Side-chain substitutions in a minibinder against a Pre-C2HC domain

The binder covers a set of β-strands and their flanking loops on the Pre-C2HC domain-containing protein of Acanthoscelides obtectus. The strands present aliphatic side chains and histidines, while the loops are rich in basic residues and glycine.

Target sequence: MPHHTFPLPSERNIHAVIRGVHATLSEIEIKEELQQRGYSPLHIIRLKRGGGVPMPLVVVILPKIEKSQQLFNEHELLGLAIRVEVQKNSRLIG

Starting design, a helical minibinder of 80 residues: MSEKRKKELLKEALKILEERYPSQAQDLKENGAEHLLEMSEEDAIETAVIIVYNYDEYYEELDPEKEEFVRKGIRLIFNQ

In silico complex, binder last:
Amino acid sequence: MPHHTFPLPSERNIHAVIRGVHATLSEIEIKEELQQRGYSPLHIIRLKRGGGVPMPLVVVILPKIEKSQQLFNEHELLGLAIRVEVQKNSRLIG
Amino acid sequence: MSEKRKKELLKEALKILEERYPSQAQDLKENGAEHLLEMSEEDAIETAVIIVYNYDEYYEELDPEKEEFVRKGIRLIFNQ
Repeated sequence: MPHHTFPLPSERNIHAVIRGVHATLSEIEIKEELQQRGYSPLHIIRLKRGGGVPMPLVVVILPKIEKSQQLFNEHELLGLAIRVEVQKNSRLIG
Repeated sequence: MSEKRKKELLKEALKILEERYPSQAQDLKENGAEHLLEMSEEDAIETAVIIVYNYDEYYEELDPEKEEFVRKGIRLIFNQ
């Protein structure tokens, strides 16, 4: 049977928020560093507020694979102390 | 659905959101329109929720009505 019957909730991409990523780091620099560490980021979005002011928060979307789970153990990125969290909302537990 | 049509639907969804939640509509405009259109529906919905609400650095509880309003708006873009 092919692998395309129906997607299960557990097969959704991982949505992580990385805090502590100083605004001077570009999305390209962040992407390249994550790739260097063996991750496969699908999307990286620097959050902005107040008319486009970049925040020290970055959303990273990763495929649902074992390597991606290791992101939550990272405490440093490009010399910065960071904190990686799952998205907090009523639909996502984990 | 064409990329042009998706952009038109996103504009309409943002206008509707702006009437009820103007600051969240602005957040989406600043952070997300083109990102959302390049994603799967599921990723776009979750990303929009992150953008508009919630990764409040201060750990406040989510407002379920606002969250569902945003989810419904994004879902309509992909199901039109």

All structures here are predicted, and each outcome is computed from the modelled interface rather than measured. Each variant is made from and compared with the reference, the best design so far, which is initially the starting design.

1. E46L/Y55I is predicted to weaken binding. Both positions lie in helix 4. L46 keeps the glutamate's contact with target H15, while I55 lies against target L47 and M55 instead of the tyrosine's partners, V17 and Q87. The binder shifts, and its E30 and N31 lose hydrogen bonds to the target backbone as others form. Neither substitution can be blamed alone.

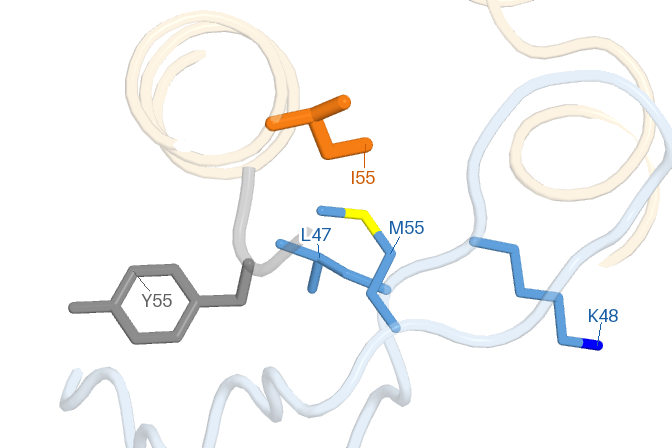
Y55I near target L47, K48 and M55, with the old binder laid onto the new pose, the old side chain gray, the new one orange and target residues blue. Throughout, dashed lines are the polar contacts of just the one model drawn; the text counts only contacts that most of the models share.

2. I45V/Y55T is a predicted gain and becomes the reference. Binder position 45, in helix 4, has no persistent contact before or after. T55 gives up target V17 and Q87 for L47, while binder I50 gains target H15 and binder N54 gains target L57. The smaller threonine may let the helix settle differently, although an indirect contribution from V45 is possible.

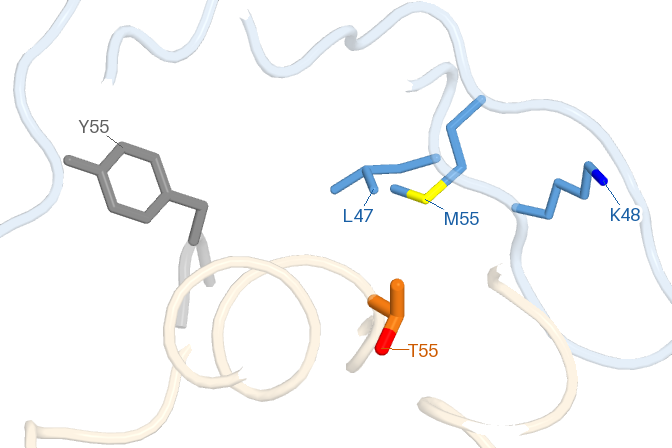
Y55T near target L47, K48 and M55, with the old binder superimposed on the new pose.

3. E38L/E46D/L62F is inferior by the score. Position 38, in helix 3, only grazes target H43 either way. D46 keeps target H15 and adds a salt bridge to R12, but in the loop after helix 4, F62 retains only S90 of the leucine's target partners K88, N89 and S90. The lost packing may outweigh the new charge pair.

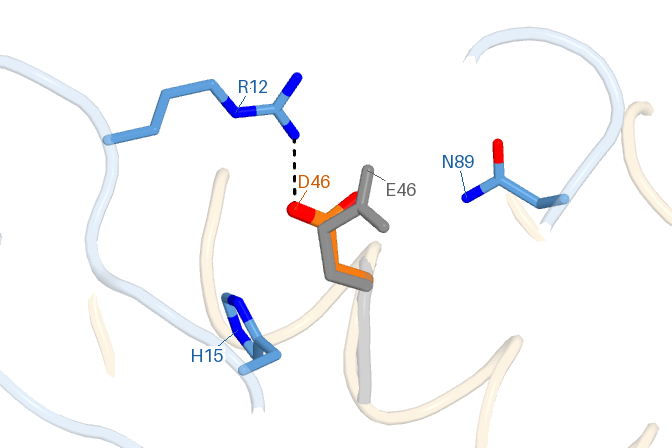
E46D with target R12, H15 and N89.

4. P64H/R75F, in helix 5, is predicted to be harmful. Histidine loses the proline's contact with target S90, and position 75 has no stable partner in either form. Removing a rigid proline near the start of the helix, or adding a hydrophobic ring outside the interface, could account for the loss.

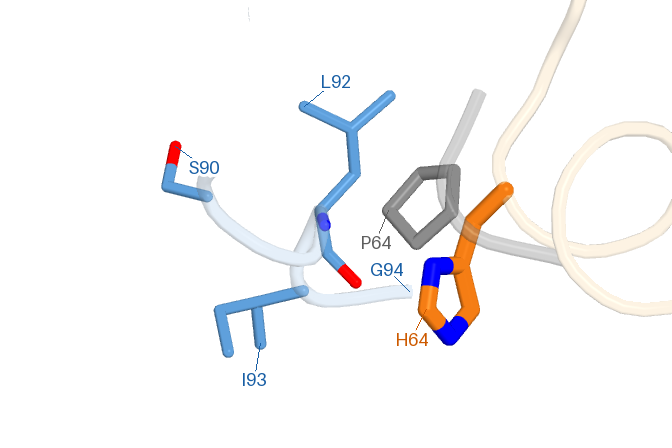
P64H with target S90, L92, I93 and G94.

5. E30Q/L62P/D63S leaves predicted binding about the same and is not retained. In helix 2, E30 only skims the target's glycine-rich loop, whereas Q30, whose amide can donate hydrogen bonds, bonds to the backbone of target K48, R49, G51 and G52. P62 keeps target N89 but loses K88 and S90, and position 63 stays disengaged. The effects may cancel.

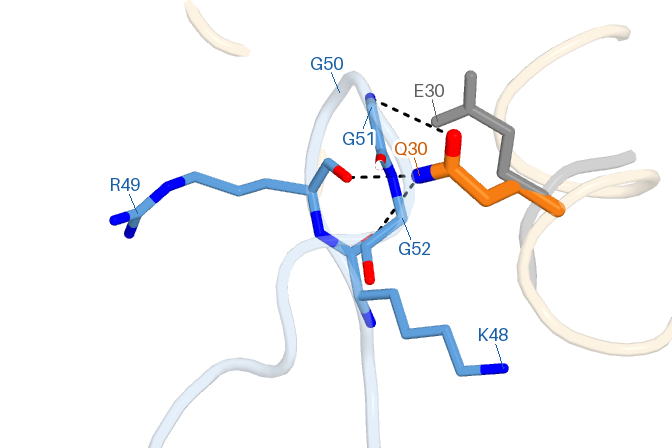
E30Q with the target loop from K48 to G52.

6. E46L/I50Y/L62Y is a large predicted loss. In the reference, E46 touches target H15, I50 in helix 4 sits against target H15, V59 and Q87, and L62 covers target K88 to S90. The variant cannot be placed reliably, so its contacts are unknown. Crowding of the strands by Y50 is one plausible cause.

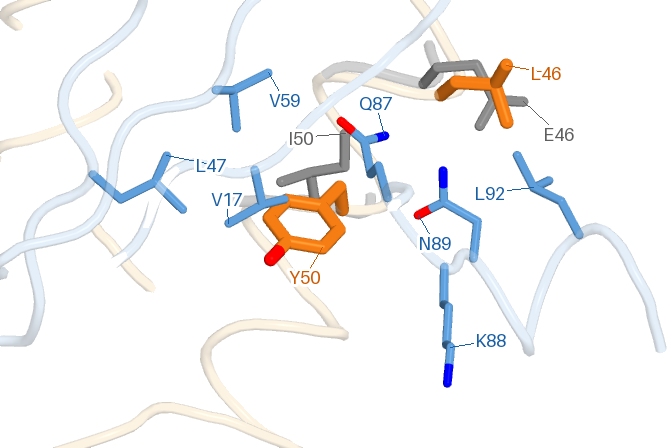
I50Y and E46L with target V17, L47, V59, Q87 and neighbouring residues.

7. E46K/I51V/R71S is predicted to weaken binding. K46 still rests on target H15, and position 51, in helix 4, remains marginal to target L47. In helix 5, S71 removes a like-charge pairing with target R91 but also the packing against it. That loss may matter, as may a lysine facing a largely basic surface.

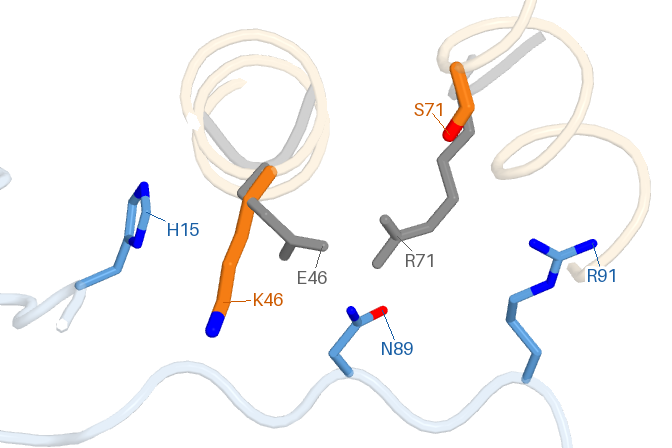
E46K and R71S with target H15, N89 and R91.

8. N31R/N54D/L62D is far inferior by the score. In the reference, N31 in helix 2 contacts target L47 and bonds to the K48 backbone, N54 in helix 4 bonds to target R19 and Q87, and L62 lies along target K88 to S90. All three become charged, and no dependable model of the complex emerges to show which change is responsible.

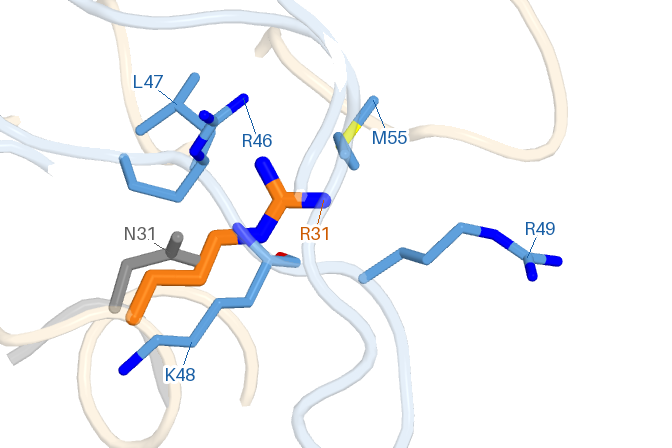
N31R near target R46 to R49 and M55, with the variant laid onto the reference pose.

9. D63E/P64G is predicted to be harmless but offers no advantage, so the reference stands. Loop position 63 still lacks a partner, G64 loses the proline's contact with target S90, and binder E67 loses its hydrogen bond to that residue's backbone. The proline thus appears dispensable, which suggests that variant 4 suffers from what it introduces.

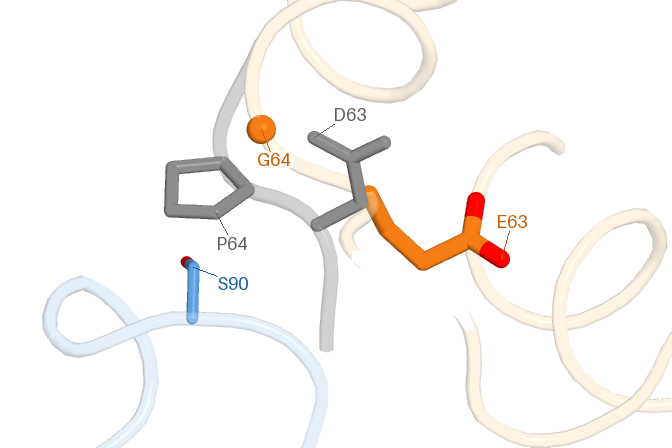
P64G and D63E with target S90.

10. N31S/N54Y/E57Y is predicted to strengthen binding, and all three substitutions are carried forward. Y54 keeps the hydrogen bond to target Q87, exchanges the one to R19 for one to E85, and spreads against V17, R19, L47 and Q87. S31 preserves the bond to the target K48 backbone, and loop position 57 stays at the fringe of target R49. The binder shifts, bringing its D27 to target R49 and G50. A ring with a polar tip suits this mixed patch, making Y54 the likeliest contributor, though it is not tested alone.

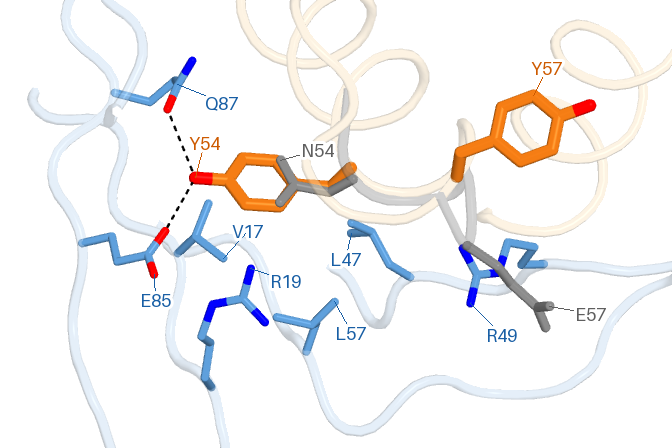
N54Y and E57Y with target V17, R19, L47, R49, L57, E85 and Q87.

11. E42Q/Y54R is about level by the score and is not adopted. Q42, in helix 4, still touches target R12 but loses the salt bridge. R54 keeps the packing on target V17 and L47 and the bond to Q87, and forms a salt bridge with E85 while close to the like-charged R19. Arginine's long stem and polar end seem able to stand in for tyrosine.

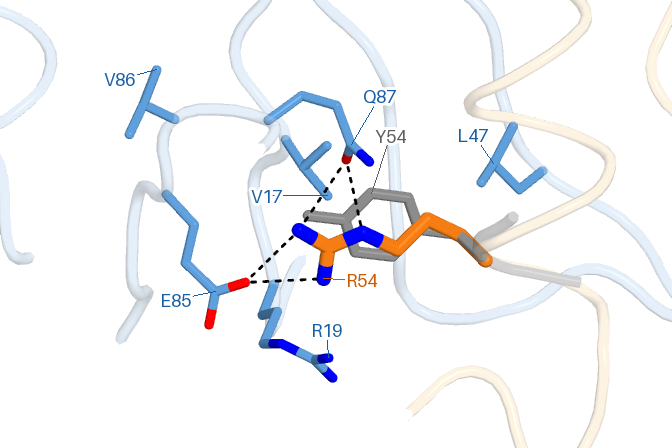
Y54R with target V17, R19, L47, E85, V86 and Q87.

12. Y54V/E61M gives a predicted loss. Valine still meets target V17 and L47, but it no longer reaches R19 and cannot make the tyrosine's hydrogen bonds to E85 and Q87. In the binder loop, M61 forfeits the packing and salt bridge with target R91. Either loss of polar contacts could explain the result.

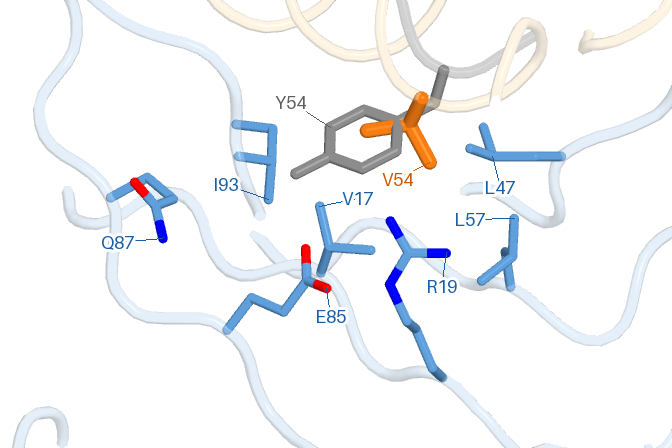
Y54V with target V17, R19, L47, L57, E85 and Q87.

13. E42M/E46Y is predicted to be harmful. M42 stays against target R12 without the salt bridge, while Y46 keeps target H15 and adds a hydrogen bond to R12. Binder T55 also loses target R49. Since variant 11 tolerates losing the same salt bridge, the cost may lie at position 46 or in removing both acids together.

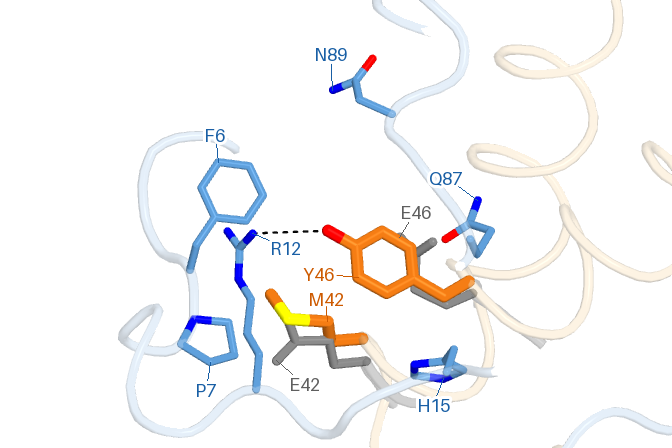
E46Y and E42M with target F6, P7, R12, H15, Q87 and N89.

14. I50G/L62E is superior by the score and becomes the reference. Glycine gives up the isoleucine's packing on target H15 and Q87, only brushing the latter. E62 loses a backbone hydrogen bond to target R91 and scarcely reaches N89. These local contacts do not explain the gain. Elsewhere, binder D43 and E46 gain hydrogen bonds to target H15 and Q87 respectively, and binder S31 meets target L47, so removing bulk may allow helix 4 to seat differently.

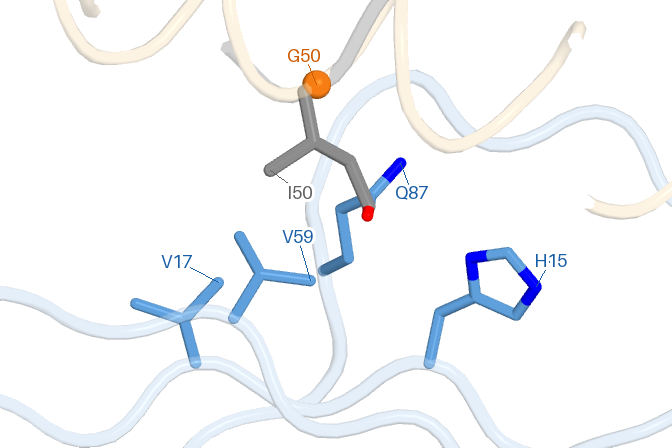
I50G with target H15, V17, V59 and Q87.

15. D43Y/Y54V is predicted to weaken binding greatly. In the reference, D43 in helix 4 hydrogen-bonds to target N13 and H15, while Y54 covers target V17, L47, L57 and Q87 and bonds to E85 and the K88 backbone. The variant's placement is too uncertain to assign contacts. The milder loss with Y54V in variant 12 points to an added cost from Y43, although the backgrounds differ.

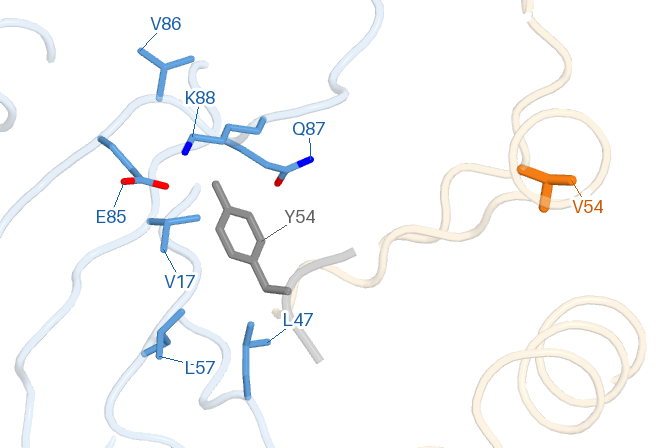
Y54V near target V17, L47, L57 and E85 to K88, with the variant overlaid on the reference pose.

16. E30N/S31D/T55K brings a large predicted loss. The shorter N30 loses the packing on target G51 and G52. D31 keeps the serine's contacts and adds packing on target K48, while K55 leaves target R49 for L47, K48 and M55. Binder D27 loses target R49 and G50, and binder I51 loses target L47. The new contacts apparently fail to make up for a poorer fit along the glycine-rich loop.

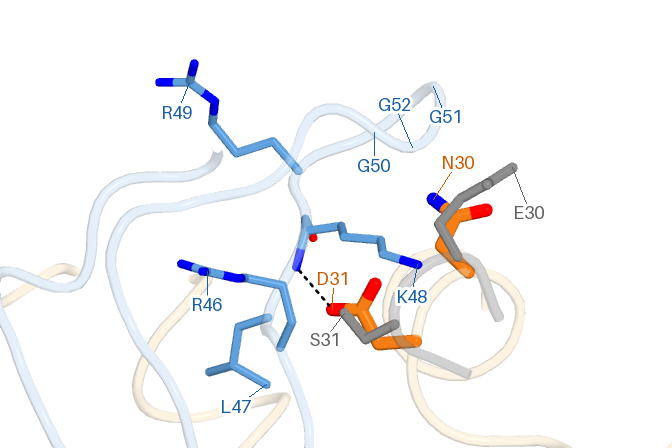
S31D and E30N with target R46 to G52.

The best design overall is variant 14, which carries N31S/I45V/I50G/N54Y/Y55T/E57Y/L62E. It is far superior to the starting design by the score, and its interface is modelled with confidence.

Final sequence: MSEKRKKELLKEALKILEERYPSQAQDLKESGAEHLLEMSEEDAVETAVGIVYYTDYYYEEEDPEKEEFVRKGIRLIFNQ

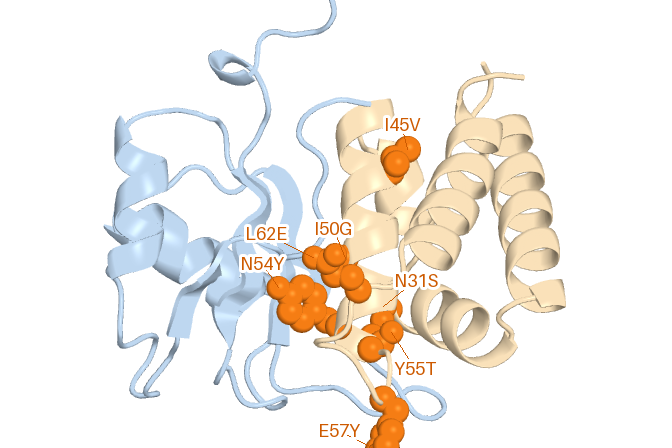
The final complex, with the target pale blue, the binder pale orange and side chains that differ from the start as orange spheres.

The predictions favor a binder that lays helix 4 across the target strands and holds the loops on either side. Position 54 does best with a large side chain that both packs and donates hydrogen bonds, tyrosine or apparently arginine, reaching from target V17 and L47 to E85. Acidic residues suit the start of that helix, with binder D43 at target N13 and H15, binder E46 at target Q87 and R91, and the seemingly more replaceable binder E42 at target R12. Small side chains, glycine at 50 and threonine at 55, accompany predicted gains. Binder D27, E30 and S31 follow the target from L47 to G52, where polar side chains can bond to exposed backbone. Binder H35 and M39 cover target I45, H43 and I61, while binder Y53, E67, E68 and R71 engage the target loop from K88 to R91.

The predictions disfavor variants that replace D43 or E46, or that carry tyrosine at 50, valine or aspartate at 54, or arginine or aspartate at 31. Because every variant combines substitutions, these preferences remain inferences about the individual positions.